# A minibinder against the lactose/cellobiose PTS IIA component

This site poses a problem of mixed chemistry: aromatic and aliphatic side chains lie on a helical surface beside charged groups, which are costly to bury without partners. The target is the IIA component of a lactose/cellobiose-specific phosphotransferase system (PTS) from Bacillota, and the binder has 92 residues. All structures and binding effects are computed, not measured.

Target sequence: MDVYEISFELILHAGDAKSKCLMAIESAREEEFEESEQYMAEATESMKLAHKCQMDLIQSEAKGEKVEITVLLVHAQDHLAMALSALDHAKELIEMHKKFFELSNQVKQLIKN

Starting binder: SMSKLLAVIKKLGKNGRFQGLYDLVEILDRDAEFAERTGDEEALEEIEILMRKLIQFLKKVIKEMPQREELLEDLREAAKEVGLEEVLDEPN

Co-folded model of the target and the binder:
Amino acid sequence: MDVYEISFELILHAGDAKSKCLMAIESAREEEFEESEQYMAEATESMKLAHKCQMDLIQSEAKGEKVEITVLLVHAQDHLAMALSALDHAKELIEMHKKFFELSNQVKQLIKN
Amino acid sequence: SMSKLLAVIKKLGKNGRFQGLYDLVEILDRDAEFAERTGDEEALEEIEILMRKLIQFLKKVIKEMPQREELLEDLREAAKEVGLEEVLDEPN
């Protein structure tokens, strides 16, 4: 098992998931909710790839293979944690934008004759 | 300076797909500059090892892309900028 390659794959996939979460929030802020949903779907797929990398590490350790803990691997784990948090926060922020959009429309209807 | 490597990574994907690796290179560039200023040769050696591994990883990624010929040329120029061009001629 190449710890550097798995670390780069983790950073790649988790970083992609985080970026897509940020784009989903931005899209929701712009009231582009279909685009926001698409970015969240892409973020989820990238997170699945990141979890596969993590599972490969766990399986190697379960087989008795010694996995070297490097600073790069620790950094990669930070990206995984950040992406998980970004996923959870993006879901909540998108819901808040949707509710704000609904409230805004209700106000517009109230002031319309 | 790792500016060409950052430019290659920016070309590899849309919508921030490679942002994590881009951020890693920015960290390595800053740390290499600090290590040079302080004469920390052990840190520079460790950064070089990481850079060699990263360039090999990017070569594998680029080989699976439609525009691989142009991107591989760009990667070679980036590797040359950091003195690691020979990494691209090494067998895997």

The binder meets the target through helices 2 and 3 and the loop before helix 2. Each round makes several replacements in the template, the best design so far. Replacements are always in the binder.

## The loop and helices facing target Phe8 and Leu12

In round 1, the predicted effect of Arg17→Met, Phe18→Val and Ile27→Ala on binding is strongly detrimental. In the template, Arg17 lies against target Asp16, Phe18 covers target Leu12, and Ile27 grazes target His75. The variant has no reliable bound structure, so lost charge and packing are only inferred causes.

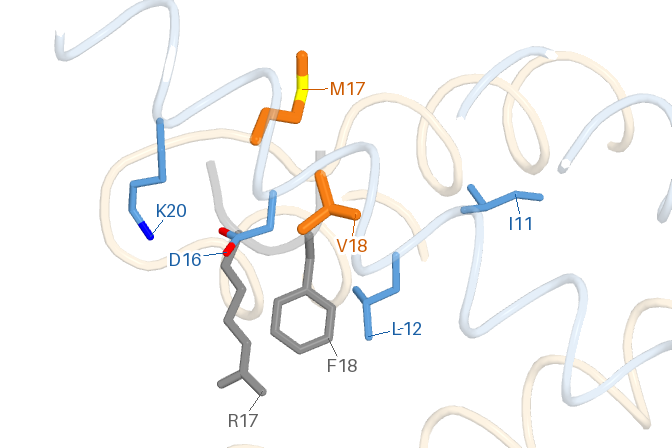
Phe18→Val and Arg17→Met near target Leu12 and Asp16, with old side chains gray, new ones orange and target residues blue. Throughout, dashed lines are the polar contacts of just the one model drawn; the discussion ignores those that don't recur across predictions.

If we introduce Asn15→His and Lys53→Glu in round 2, we see much looser predicted binding. Asn15 originally meets target Lys20 and Met23, while Lys53 lies along target Tyr4 and Phe8. The new contacts are uncertain, but glutamate may be unwelcome near the target's acidic N-terminal stretch.

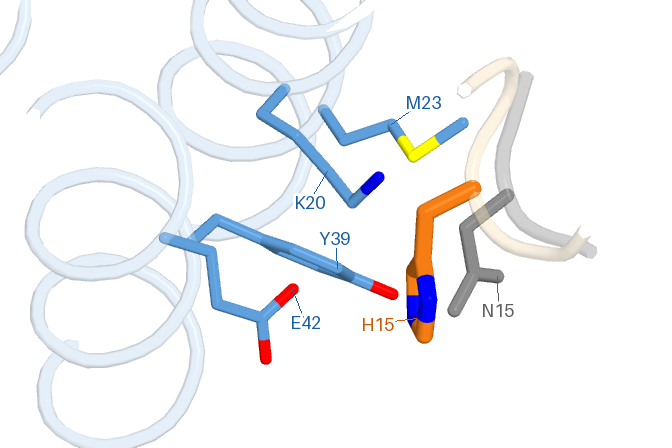
Asn15→His, overlaid on the earlier design's pose, with target Lys20, Met23, Tyr39 and Glu42.

If Arg17→Met, Leu21→Gly and Leu54→Val are tested, as in round 3, they should come out far behind the template. Leu21 spans target Phe8, Ile11 and Leu12, and Leu54 also touches that phenylalanine. The variant cannot be placed confidently; shortening both leucines probably strips away hydrophobic contact, and glycine may weaken helix 2.

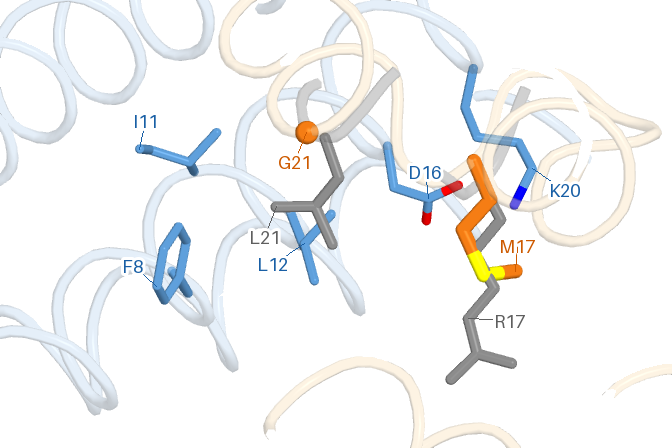
Arg17→Met and Leu21→Gly with target Phe8, Ile11, Leu12 and Asp16.

In round 4, the modelled effect of Arg17→Thr and Leu24→Trp is detrimental. Arg17 borders target Asp16, and Leu24 fits against target Phe8 and Leu72. Tryptophan may be too bulky, or the lost charge may matter; no dependable structure distinguishes these explanations.

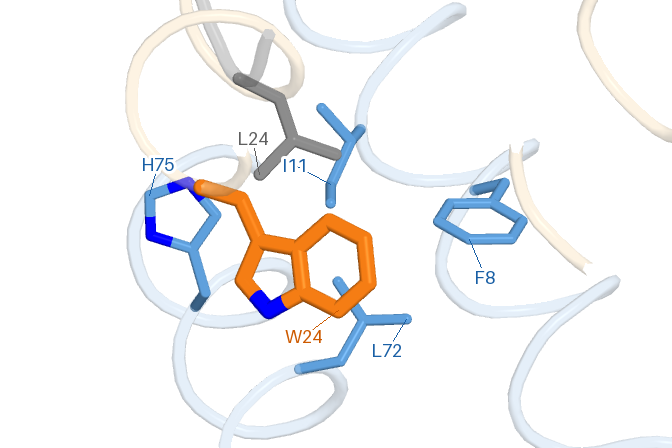
Leu24→Trp with target Phe8, Ile11, Leu72 and His75.

With Leu54→Phe and Phe57→Val in round 5, we expect much looser binding. Both original residues touch target Phe8, and Phe57 also lies across target Glu5 and Glu9. The variant's placement is unresolved, but a ring at position 54 apparently cannot stand in for one at 57.

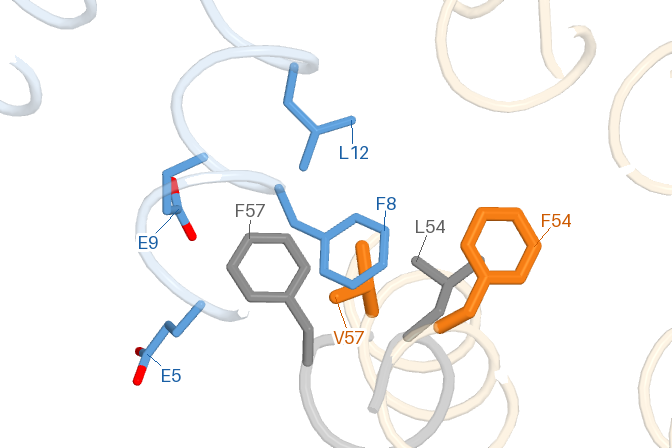
Phe57→Val and Leu54→Phe with target Glu5, Phe8, Glu9 and Leu12.

Round 6, with Phe18→Tyr and Leu21→Ile, should finish behind the template. Both original side chains meet target Leu12. An added hydroxyl or a shifted branch could disturb that nonpolar fit, although the modelled complex is too uncertain to show it.

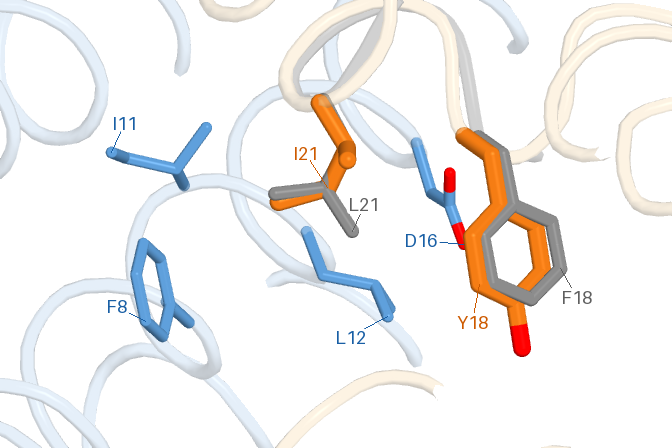
Leu21→Ile and Phe18→Tyr with target Phe8, Ile11, Leu12 and Asp16.

## The acidic rim and adjoining nonpolar patch

In round 7, the predicted effect of Arg17→Lys and Val61→Lys is favorable. Lys17 keeps arginine's contact with target Asp16. Val61 has no steady partner, whereas Lys61 forms a salt bridge with target Glu9. That pairing is a plausible source of the gain, though neither replacement is tested alone. Both enter the template.

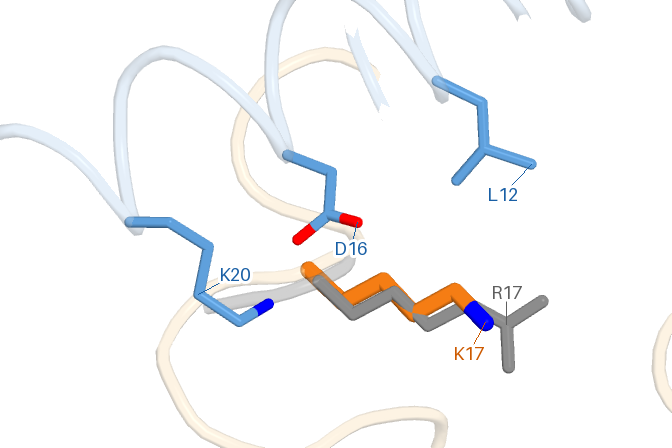
Arg17→Lys with target Leu12, Asp16 and Lys20.

If we introduce Phe18→Ile, Leu54→Arg and Phe57→Leu in round 8, modelled binding becomes much looser. The template residues cover target Leu12 and Phe8. No trustworthy complex emerges, but removing two rings while putting a charge into hydrophobic packing is likely to be costly.

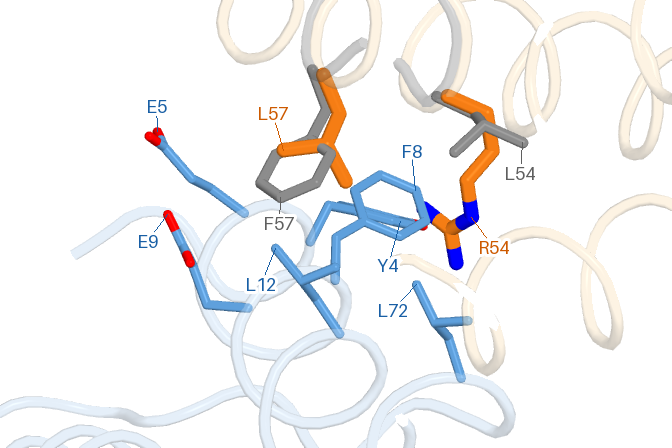
Phe57→Leu and Leu54→Arg, overlaid on the earlier design's pose, with target Glu5, Phe8 and Glu9.

Tested in round 9, Lys53→Arg and Leu54→Ile should fall far behind the template. Lys53 rests on target Tyr4 and Phe8, and Leu54 on the latter. The new contacts cannot be assigned. Since charge and hydrophobicity are preserved, shape seems to matter at one or both positions.

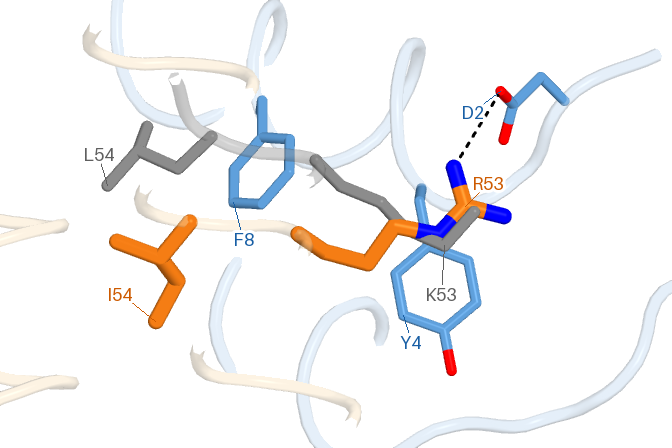
Lys53→Arg and Leu54→Ile with target Asp2, Tyr4 and Phe8.

In round 10, the computed effect of Gln19→Phe and Leu24→Ile is strongly detrimental. Gln19 only brushes target Ser19, while Leu24 engages target Phe8 and Leu72. Branching nearer the backbone might spoil that fit, but the binding geometry is unsettled and the new phenylalanine could also contribute.

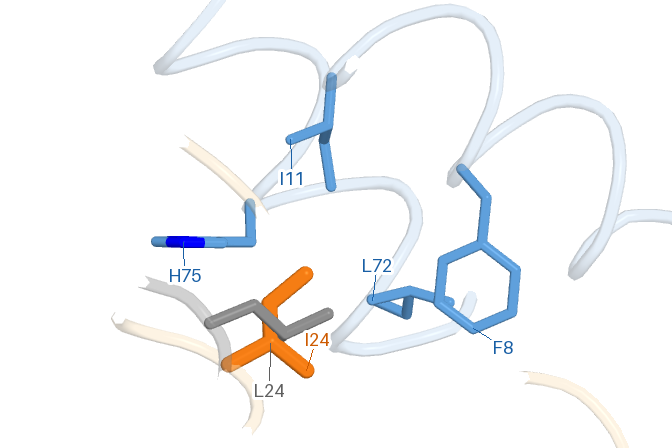
Leu24→Ile with target Phe8, Ile11, Leu72 and His75.

Introducing Gly20→Asp and Lys61→Ile in round 11 gives looser predicted binding. Where glycine hardly reaches the target, Asp20 meets target Gly15, hydrogen-bonds to target His79 and pairs with target Lys18. Binder Lys53 also gains a salt bridge to target Asp2. However, Ile61 gives up the bridge to target Glu9 and merely skims target Leu12, while binder Asn15 and Leu21 lose target Lys20 and Phe8, respectively. The losses apparently outweigh the added polar contacts.

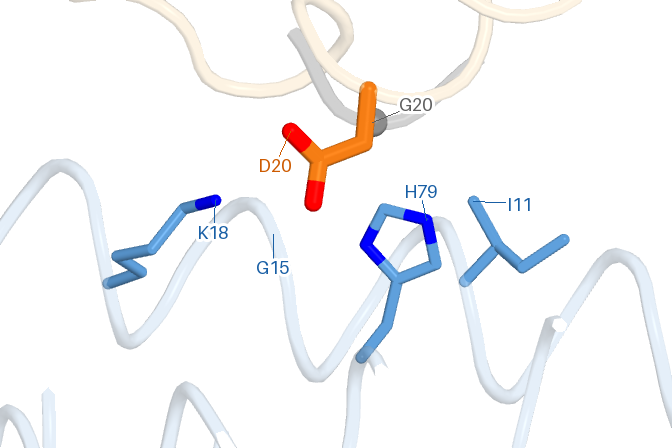
Gly20→Asp with target Ile11, Gly15, Lys18 and His79.

## The surface around target Tyr4 and Glu5

If Gly20→Gln, Lys53→Arg and Phe57→Asp are tested, as in round 12, they should trail the template by a wide margin. Gly20 makes little contact, but Lys53 and Phe57 both lean on target Phe8. The variant lacks a credible placement; aspartate would plausibly be repelled by target Glu5 and Glu9, which Phe57 touches.

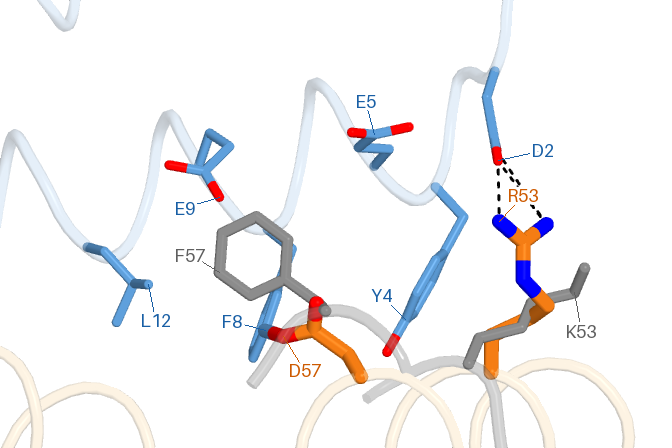
Phe57→Asp and Lys53→Arg with target Tyr4, Glu5, Phe8 and Glu9.

In round 13, the predicted effect of Leu50→Phe and Phe57→Asp is strongly detrimental. Leu50 sits against target Tyr4 and Phe8 in this template, where a ring might crowd them. The new contacts are unknown, but a second loss involving Asp57 fits the suspected repulsion.

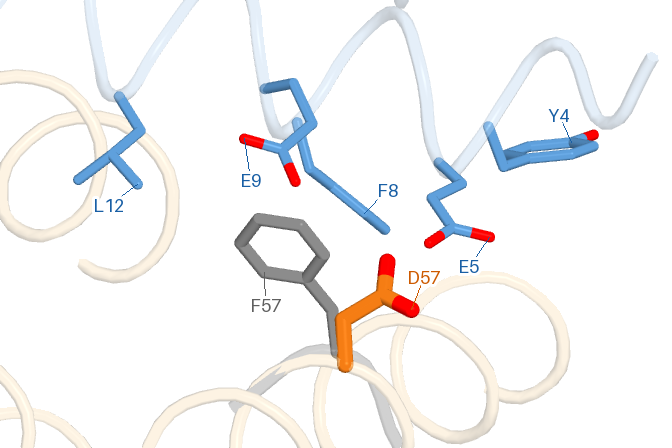
Phe57→Asp, overlaid on the earlier design's pose, with target Glu5, Phe8 and Glu9.

If we introduce Leu24→Val and Lys60→Asn in round 14, we expect much looser binding. Valine has less reach than leucine toward target Phe8 and Leu72, and asparagine cannot keep Lys60's salt bridge with target Glu5. Without a reliable complex, either remains a possible cause.

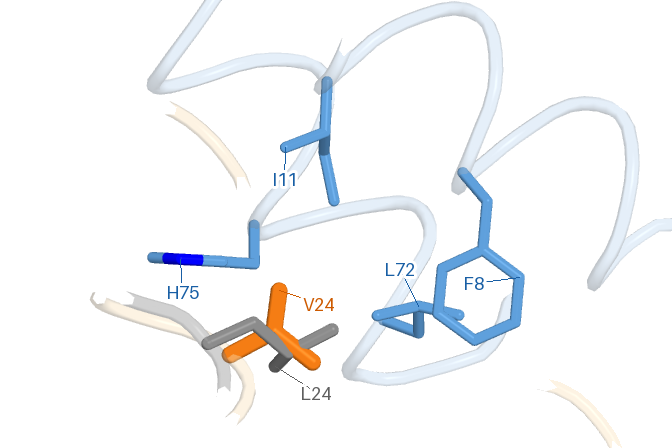
Leu24→Val with target Phe8, Ile11, Leu72 and His75.

Round 15, with Phe34→Glu and Leu50→Ile, should come out far ahead of the template. Position 50 keeps target Phe8 and trades target Tyr4 for Leu72, while binder Ile49 takes up the tyrosine. This may give a fuller hydrophobic fit. Position 34 has no steady target contact before or after, though an indirect contribution is possible. Both replacements are carried forward.

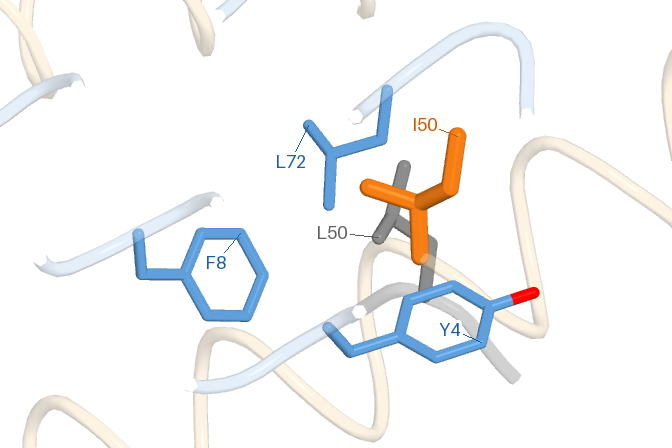
Leu50→Ile with target Tyr4, Phe8 and Leu72.

## The centre and edges of the interface

In round 16, the modelled effect of Asn15→Phe, Leu21→Trp and Lys53→Phe is strongly detrimental. Asn15 touches target Met23, while Leu21 and Lys53 both adjoin target Phe8. The variant finds no well-defined position, perhaps because bulky rings overfill surfaces already in contact.

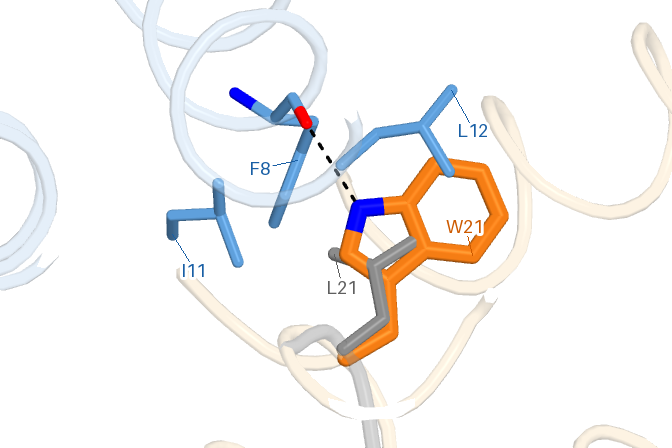
Leu21→Trp with target Phe8, Ile11 and Leu12.

With Ile49→Glu and Lys61→Glu in round 17, we see much looser predicted binding. Glu49 retains little of isoleucine's contact with target Tyr4, and binder Ile50 loses target Leu72. Glu61 puts a like charge beside target Glu9 in place of a salt bridge. Repulsion and poorer packing probably both contribute.

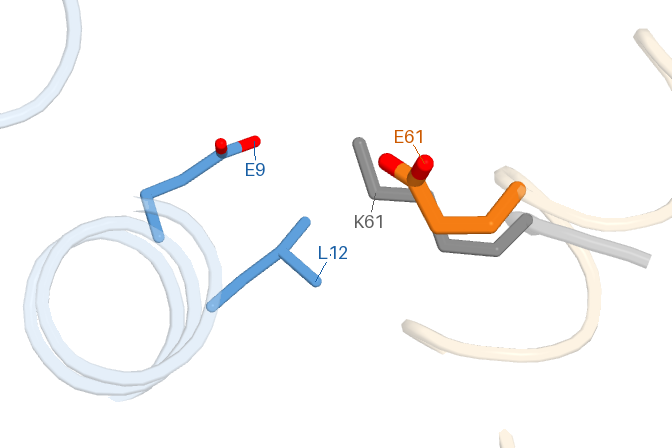
Lys61→Glu with target Glu9 and Leu12.

If Asn15→Asp, Glu26→Ser and Ile27→Lys are tested, as in round 18, they should come out ahead of the template. Asp15 keeps target Met23 and adds target Lys20, whose positive charge may suit it, although acidic target Glu42 is also close. Position 26 still has no steady partner, and 27 still only grazes target His75. The contacts do not clearly explain the gain. All three replacements are kept.

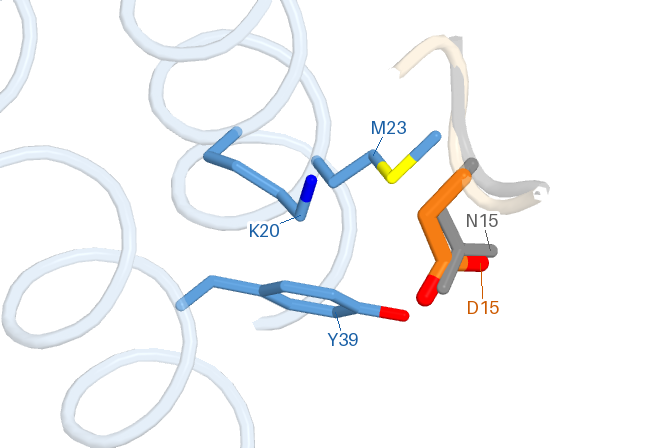
Asn15→Asp with target Lys20, Met23 and Tyr39.

## The interface as a whole

The best design combines the replacements of rounds 7, 15 and 18. It is predicted to bind far better than the starting binder, and its interface is modelled with confidence.

Final binder: SMSKLLAVIKKLGKDGKFQGLYDLVSKLDRDAEEAERTGDEEALEEIEIIMRKLIQFLKKKIKEMPQREELLEDLREAAKEVGLEEVLDEPN

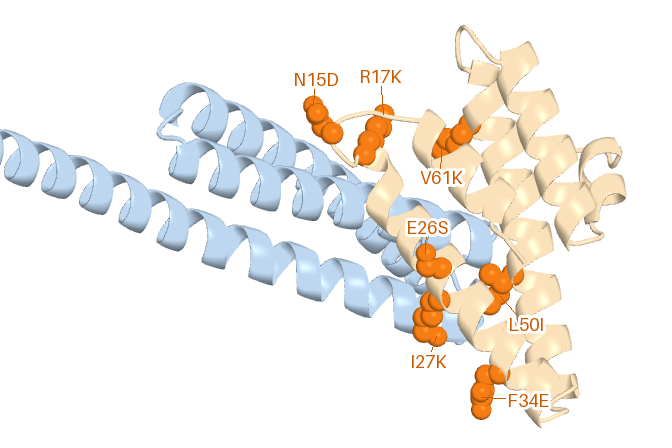
The whole final complex, with the target pale blue, the binder pale orange and side chains that differ from the start as orange spheres.

The predictions favor a closely fitted hydrophobic face around target Phe8, built from binder Leu21, Leu24, Ile50, Leu54 and Phe57. Binder Phe18 extends it to target Leu12, and Ile49 to target Tyr4. Along the acidic rim they favor lysines: binder Lys53, Lys60 and Lys61 pair with target Asp2, Glu5 and Glu9, respectively, and Lys17 lies against target Asp16. In the binder's loop, the preferred design has a small polar side chain at 15 and a backbone hydrogen bond from Gly16 to target Ser19.

Because replacements come in groups, preferences at single positions remain inferences. Taken together, the predictions disfavor acidic residues at binder positions 49, 53, 57 and 61, losing the rings at 18 and 57, and shrinking, enlarging or rebranching the leucines at 21, 24 and 54.